The target is an acyl dehydratase from Actinomycetes, with this sequence: MRTFASLDEVKAAKGEELGVTDWHLVTQEQVNLFADATEDHQWIHVDLDRAAKGPFGGPVAHGYLTLSMLAKFSGQLWTVGGLSMAVNYGLNKVRFPQPVLVGKRIRARGQLADVAENKMGLQVTVLITVEIEGEDKPGCVAESLALLVPQSG

Its site is built mostly from loops, with some helical residues, and faces a 90-residue helical minibinder that starts as: WNAAEIRAYVRSVVASFLDELSEEEVDEEMASVAVQRALRRVSRKVEEEGLGDANPADMWRIVSEILLEEYAAQGEAGAPFAQAIRDLHL

Predicted structure:
């Protein structure tokens, strides 16, 4: 967890690591809830017997579930003081190098890749890598964009 | 990855994507033109590109791409399998 007291501290930290989050266990219950929410019940996610015979040896999380976890992971990577709001501004490039098997633990590693000023405040690019416990290849790599709006003087 | 491991992996993909086939029907499908061509292409790609130690996720990308192409090349006969692969999204 990196704690910044101000936007000036964020600007000074351009290029630096933000650290890693706690591990998160990917459960079948979580995957089933995501399948219900997104109406994506492909057998590789929810059909345990068929997935066990499949190309990954078991059910896997949706790639979009792994990406959606950035909402939780971002709050564990960093906080910034002096904001009226922080806006989820979007994503640039996103990749899914490999699927995440149900039962594996994942965490995010963050790097403050870019910082740019504009009229609204500070636009920040955080490179987030979702690591899988015990594996060299990540489950997701994403360029996350945030707009940090300062409190009015 | 050796030839026996590649064949076993491809068999697991065929069995899971063409669900509800008996073991005998999976064996018959493994002898098909599409699968036999796919096995040769996977083995060649592994050897020529030095992918003998590719991890399982990389093997999936190689195998799925080649199987898709070979089944699509079979026209109507291969279309259901090709579509099953295309419809899969992680």
């Amino acid at each position: 967890m990196r704690t910044f007291a101000s936007l000036d501290e964020v600007k000074a930290a351009k290029g630096e690591e933000l650290g890693v989050t706690d591990w998160h266990l990917v459960t079948q219950e979580q995957v089933n809830l995501f399948a219900d929410a997104t109406e994506d019940h492909q057998w590789i996610h929810v059909d345990l017997d068929r997935a066990a015979k499949g190309p990954f040896g078991g059910p896997v999380a949706h790639g979009y579930l792994t990406l959606s976890m950035l909402a939780k992971f971002s709050g564990q990577l960093w906080t910034v003081g002096g904001l009226s709001m922080a806006v989820n501004y979007g994503l640039n490039k996103v990749r899914f190098p490999q699927p995440v098997l149900v039962g594996k633990r994942i965490r995010a590693r963050g790097q403050l890749a870019d910082v740019a000023e504009n009229k609204m405040g500070l636009q920040v690019t955080v490179l987030i890598t979702v690591e899988i416990e015990g594996e060299d290849k990540p489950g997701c790599v994403a360029e996350s964009l945030a707009l940090l709006v300062p409190q009015s003087g | 990855w050796n030839a026996a491991e590649i064949r076993a992996y491809v068999r697991s993909v065929v069995a899971s994507f063409l669900d509800e086939l008996s073991e005998e029907e999976v064996d018959e499908e493994m002898a098909s033109v599409a699968v036999q061509r796919a096995l040769r292409r996977v083995s060649r790609k592994v050897e020529e590109e030095g992918l003998g130690d590719a991890n399982p996720a990389d093997m999936w990308r190689i195998v799925s791409e080649i199987l898709l192409e070979e089944y699509a090349a079979q026209g109507e006969a291969g279309a259901p399998f090709a579509q099953a692969i295309r419809d899969l999204h992680l």

On the target, Trp43, Ile44, Pro55, Phe56 and Pro99 offer nonpolar surface, Gln42 and Gln98 are polar, and Arg50, Lys53, Glu135 and Lys137 carry charge. All structures and outcomes here are computed, and none is measured in a laboratory. Each step mutates the binder and is compared with the baseline, the best design up to that point.

Step 1 combines p.Asp58Glu, p.Asp87Tyr and p.Leu88Tyr. In the baseline, Asp58 forms a salt bridge with target Lys137, Asp87 grazes target Gln42, and Leu88 rests on target Trp43 and Ile44. In the prediction, this variant looks like a far worse binder than the baseline. It has no reliable pose from which to read contacts. The tyrosines may crowd the interface, but no single mutation can be blamed.

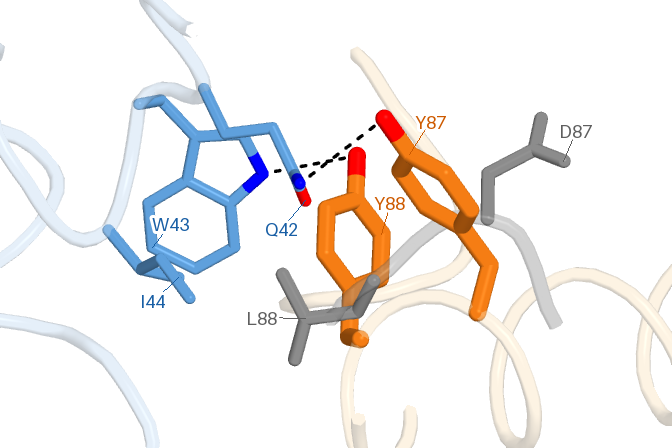
Binder mutations p.Leu88Tyr and p.Asp87Tyr, old side chains in gray and new in orange, with target Gln42, Trp43 and Ile44 in blue. These views use one predicted model apiece and draw its polar contacts as dashes; the text counts only contacts that most of the models share.

Step 2 is p.Ser16His, in helix 1. Ser16 lies against target Trp43, and its backbone hydrogen-bonds to target Arg50. The mutation yields a binder predicted to grip the target far less firmly than the baseline does. Its placement becomes uncertain, plausibly because an imidazole ring needs more room than serine has here.

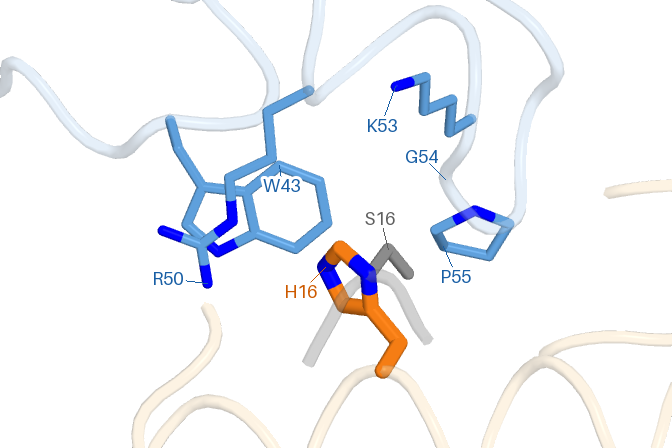
Binder mutation p.Ser16His with target Trp43, Arg50, Lys53, Gly54 and Pro55.

Step 3, p.Leu88Val, changes only the loop leucine that meets target Trp43 and Ile44. Owing to this mutation, the modelled complex weakens sharply, and no dependable pose emerges. Valine is also hydrophobic, but it is shorter and branches nearer the backbone, which suggests that reach and shape matter here.

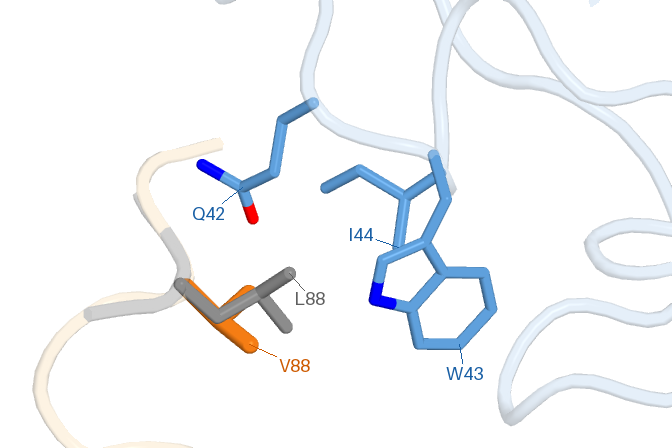
Binder mutation p.Leu88Val beside target Gln42, Trp43 and Ile44.

Step 4 joins p.Ser12Arg, p.Arg61Ile and p.Leu90Ile. Ser12 brushes target Lys53 and Gly54. Arg61 hydrogen-bonds to the backbone of target Pro97, near the like charge of target Lys137. Leu90 contacts target Ile44 and Phe56 and shares a backbone hydrogen bond with target Gly63. As a variant of the baseline, this is predicted to be a much weaker binder. With no trustworthy pose, the contacts cannot tell us why.

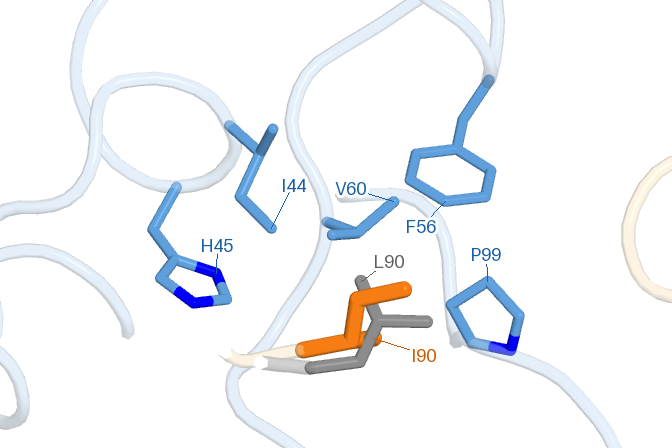
Binder mutation p.Leu90Ile among target Ile44, His45, Phe56, Val60 and Pro99.

Step 5 pairs p.Val13Tyr with p.Asn55Lys. Val13 only skims target Pro55, as Asn55 does target Lys137. Modelling suggests that the binder loses a great deal of affinity, and it cannot be placed with confidence. Tyrosine may be too bulky, or the new lysine may repel target Lys137. The starting design remains the baseline.

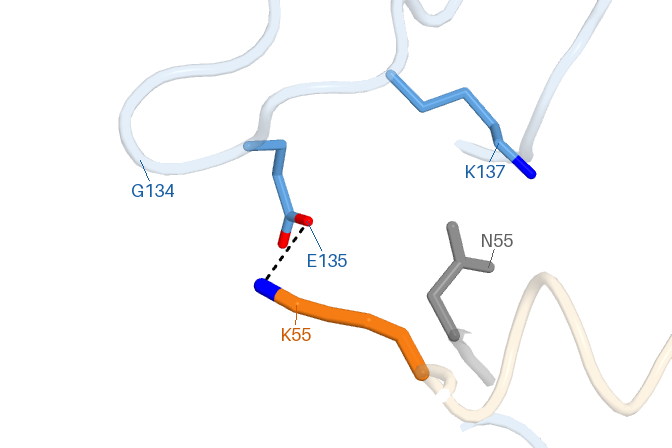
Binder mutation p.Asn55Lys near target Gly134, Glu135 and Lys137.

Step 6 makes two loop mutations, p.Asp19Pro and p.Leu90Trp. Asp19 forms salt bridges with target Arg50 and Lys53, while Leu90 sits on target Ile44 and Phe56. The computed variant looks like a far better binder and becomes the baseline. Pro19 leans on target Arg50 without the salt bridges. Trp90 spreads across target Phe56, Gln98 and Pro99, though it lacks leucine's contact with Ile44 and bond to Gly63. The broad indole may cover this patch better, and proline may stiffen its loop, but their contributions cannot be separated.

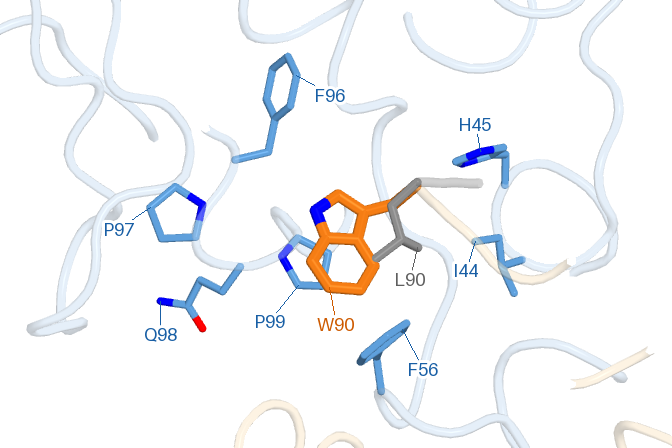
Binder mutation p.Leu90Trp among target residues including Ile44, Phe56, Gln98 and Pro99.

Step 7 is p.Ala15Glu, at a helix 1 position with no steady target contact. It yields a binder expected to grip more firmly than the baseline, and it is carried forward. Glu15 just reaches target Lys53, while binder Leu88 loses its contact with target Trp43. Attraction between opposite charges is a plausible reason, although so faint a contact is thin evidence.

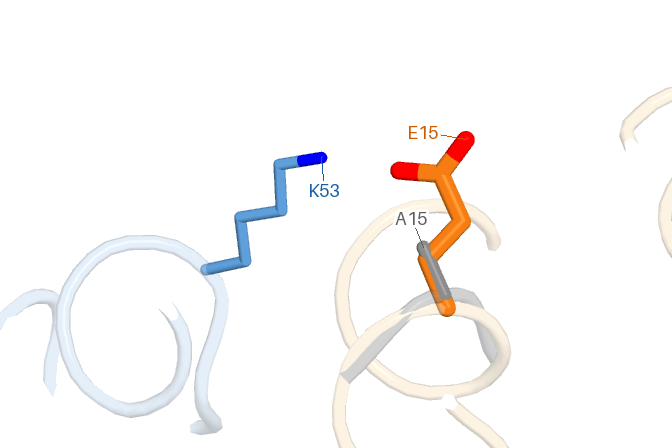
Binder mutation p.Ala15Glu with target Lys53.

Step 8 brings p.Phe17Met, p.Pro56Arg and p.His89Arg. Phe17 presses on target Trp43 and Pro55, Pro56 meets target Phe56, and the backbone of His89 hydrogen-bonds to target Gln42. With these mutations the predicted complex strengthens, and all three enter the baseline. The new residues keep those contacts, while Met17 adds a backbone hydrogen bond to target Arg50 and Arg56 extends to target Gly57. Binder Ser16 loses a hydrogen bond to the backbone of target Lys53. More flexible side chains may settle better against this surface.

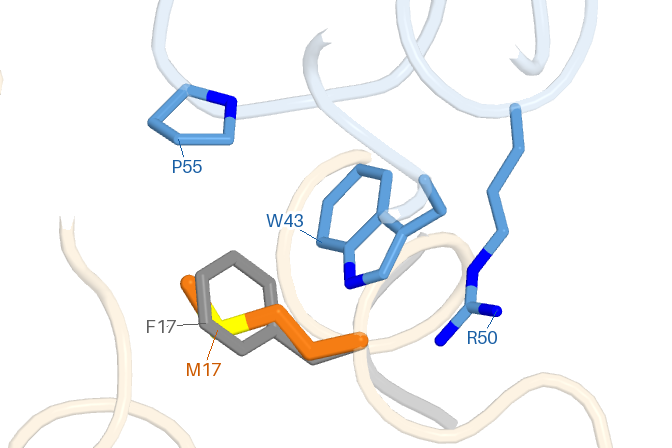
Binder mutation p.Phe17Met beside target Trp43, Arg50 and Pro55.

Step 9 is p.Leu88Lys, at a leucine that now lies against target Ile44 and Phe56. This variant of the baseline is computed to be a much weaker binder, with no settled pose. Burying a charge against nonpolar side chains is probably costly. Together with the valine result, this suggests that the position needs both hydrophobicity and the shape of leucine.

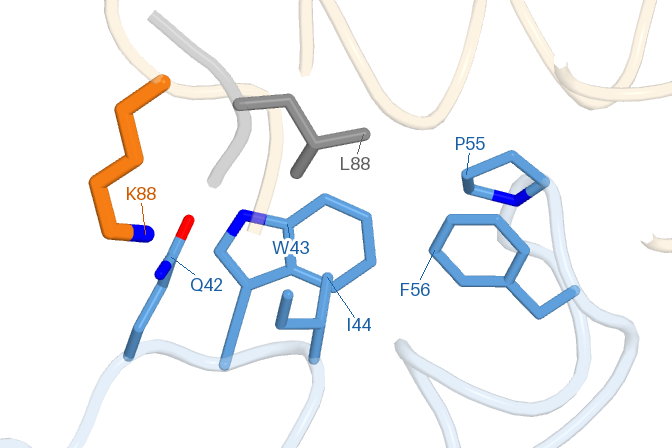
Binder mutation p.Leu88Lys, overlaid on the baseline pose, with target Gln42, Trp43, Ile44, Pro55 and Phe56.

Step 10 combines p.Val13Met and p.Trp90Tyr. Val13 rests on target Pro55. Trp90 covers target Phe56, Gln98 and Pro99, and in this baseline its backbone bonds to that of target Gly63. Modelling suggests that the binder loses affinity, so the baseline stands. Tyr90 touches the same patch but lacks the backbone bond, and Met13 reaches target Gly54 as well as Pro55. Binder Ala57 gains target Pro99, and binder Leu88 trades target Phe56 for Trp43 and Pro55. The smaller ring may seat the binder's tail less well, though Met13 could also be responsible. Added contacts need not mean a better fit.

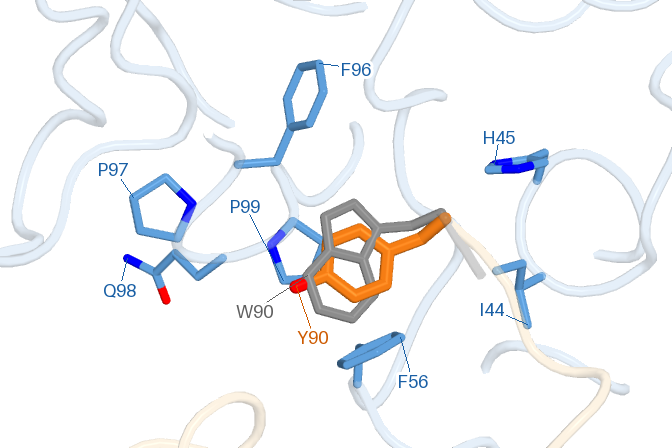
Binder mutation p.Trp90Tyr among target residues including Phe56, Gln98 and Pro99.

Step 11 groups p.Ser12Leu, p.Val13Met and p.Pro19Gly. Ser12 hydrogen-bonds to the backbone of target Lys53, Val13 contacts target Pro55, and Pro19 contacts target Arg50. The modelled variant looks like a far worse binder than the baseline. All three new residues merely graze those partners. Binder Ser16 slips off target Lys53 and binder Arg56 off target Gly57, although contacts form elsewhere with target Gln42, Trp43 and Pro55. Losing the serine hydroxyl and loosening the loop with glycine may unseat helix 1.

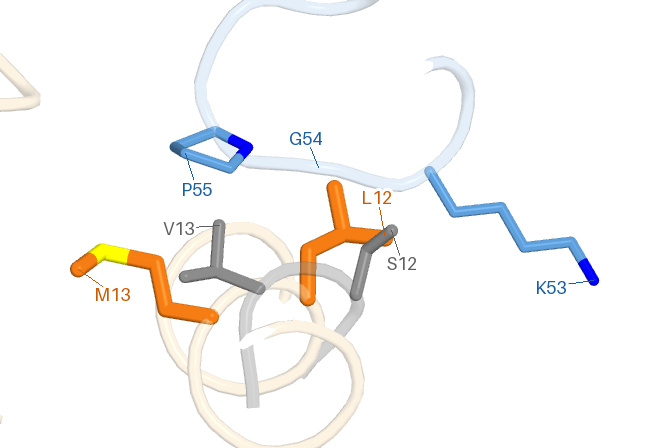
Binder mutations p.Val13Met and p.Ser12Leu near target Lys53, Gly54 and Pro55.

Step 12 pairs p.Asn55Arg with p.Trp90Ser. Asn55 now hydrogen-bonds to target Glu135, and Trp90 lies across target Phe56, Gln98 and Pro99. The pair yields a binder predicted to hold the target far less firmly than the baseline. No convincing pose results. Serine presumably leaves the indole's patch bare, and arginine may sit poorly near target Lys137.

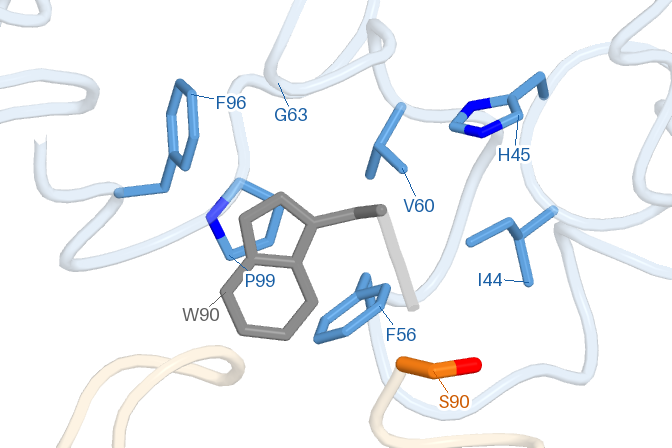
Binder mutation p.Trp90Ser, overlaid on the baseline pose, with target residues including Phe56, Gly63 and Pro99.

Step 13 changes two neighbours, with p.Ser16Glu and p.Met17Trp. Both old residues touch target Trp43 and bond through their backbones to target Arg50; Ser16 also meets target Lys53, and Met17 target Pro55. Owing to these mutations, the computed complex weakens. Glu16 retains only the backbone bond. Trp17 contacts target Trp43, Lys53, Gly54 and Pro55, and bonds to the Lys53 backbone in place of Arg50. Binder Arg56 gains bonds to the backbone of target Gly54 and Pro55, but binder Ser12, Val13 and Pro19 all lose contacts. The larger side chains may be levering helix 1 out of position.

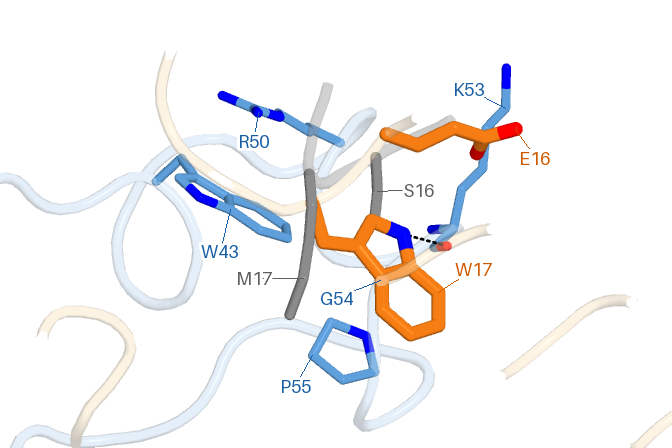
Binder mutations p.Met17Trp and p.Ser16Glu with target Trp43, Arg50, Lys53, Gly54 and Pro55.

Step 14 introduces p.Tyr9Gln, p.Glu15Gln and p.Arg56Gln. Tyr9 lies on target Pro55 and hydrogen-bonds to its backbone, Glu15 brushes target Lys53, and Arg56 runs along target Phe56 and Gly57. As a variant of the baseline, this is expected to be a much weaker binder, and its pose is unresolved. Losing the aromatic ring against proline may matter, as may losing either charge.

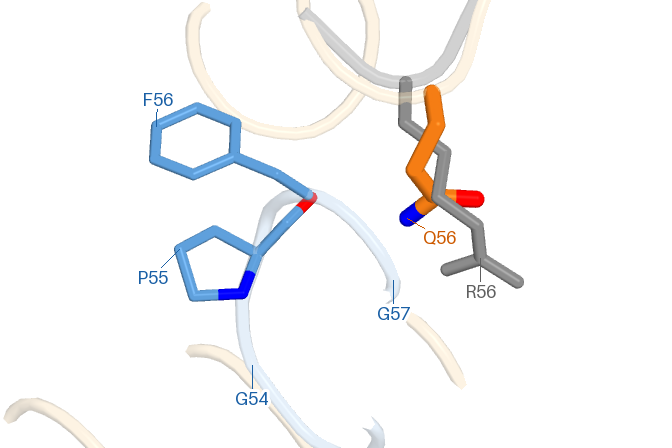
Binder mutation p.Arg56Gln, overlaid on the baseline pose, with target Gly54, Pro55, Phe56 and Gly57.

Step 15, p.Arg89His, restores the starting residue at a position whose backbone bonds to target Gln42. Modelling suggests that the binder retains about the same affinity, and the baseline keeps Arg89. His89 makes the same bond, which probably explains why either side chain serves. By inference, the gain in step 8 owes more to Met17, Arg56 or both.

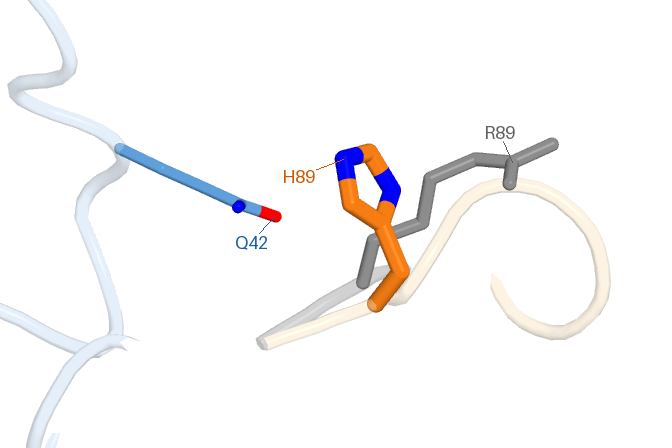
Binder mutation p.Arg89His beside target Gln42.

Step 16 combines p.Ser16Met, p.Pro19Tyr and p.Trp90Val. Ser16 nestles against target Trp43 and Lys53, Pro19 against target Arg50, and Trp90 against target Phe56, Gln98 and Pro99. These mutations yield a binder predicted to grip far less firmly than the baseline, with no reliable placement. Crowding at position 16, a looser loop and an underfilled patch at position 90 are all possible causes.

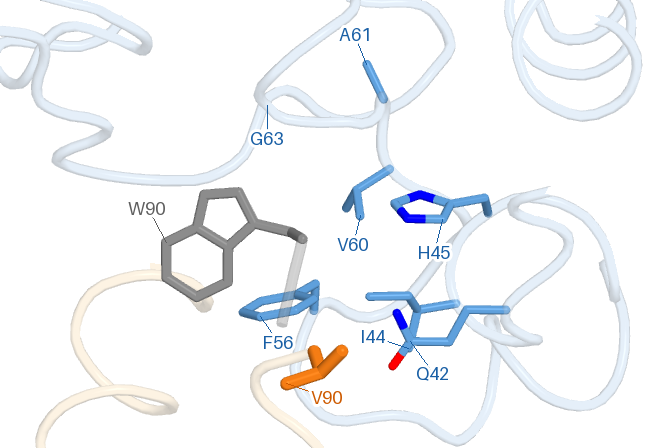
Binder mutation p.Trp90Val, overlaid on the baseline pose, with target residues including Ile44, Phe56 and Gly63.

The best design overall is the baseline set in step 8, carrying p.Ala15Glu, p.Phe17Met, p.Asp19Pro, p.Pro56Arg, p.His89Arg and p.Leu90Trp. It is predicted to bind far better than the start, with a confidently modelled interface. Its sequence is: WNAAEIRAYVRSVVESMLPELSEEEVDEEMASVAVQRALRRVSRKVEEEGLGDANRADMWRIVSEILLEEYAAQGEAGAPFAQAIRDLRW

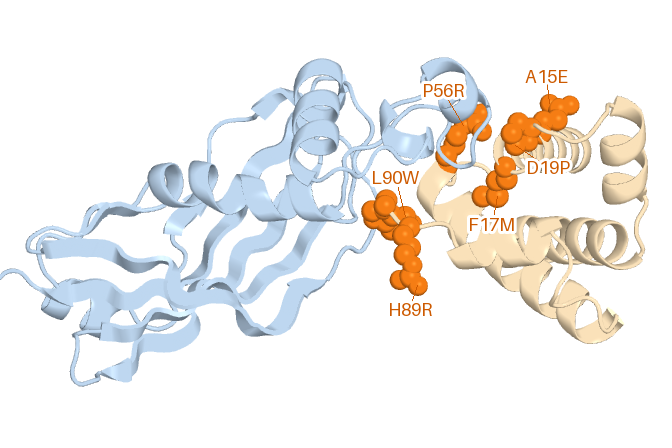
The whole final complex, with the target in pale blue, the binder in pale orange, and side chains that differ from the start as orange spheres.

For this target, the predictions favor a binder with a closely fitted hydrophobic tail: leucine at 88 against target Ile44 and Phe56, and tryptophan at 90 across target Phe56, Gln98 and Pro99. Position 89 works through its backbone and accepts histidine or arginine. Along helix 1 and the following loop, they favor Tyr9, Val13 and Met17 around target Pro55, small serines at 12 and 16, glutamate at 15 near target Lys53, and proline at 19 against target Arg50. In helix 4, the favored design sets Arg56 and Trp60 on target Phe56 and pairs Asp58 with target Lys137.

Single mutations support the preferences at binder positions 15, 16 and 88 and the tolerance at 89, while the rest depend on grouped mutations or modelled contacts alone. The predictions argue against a shorter or charged residue at 88 and bulk at 16, and, less directly, against a smaller side chain at 90.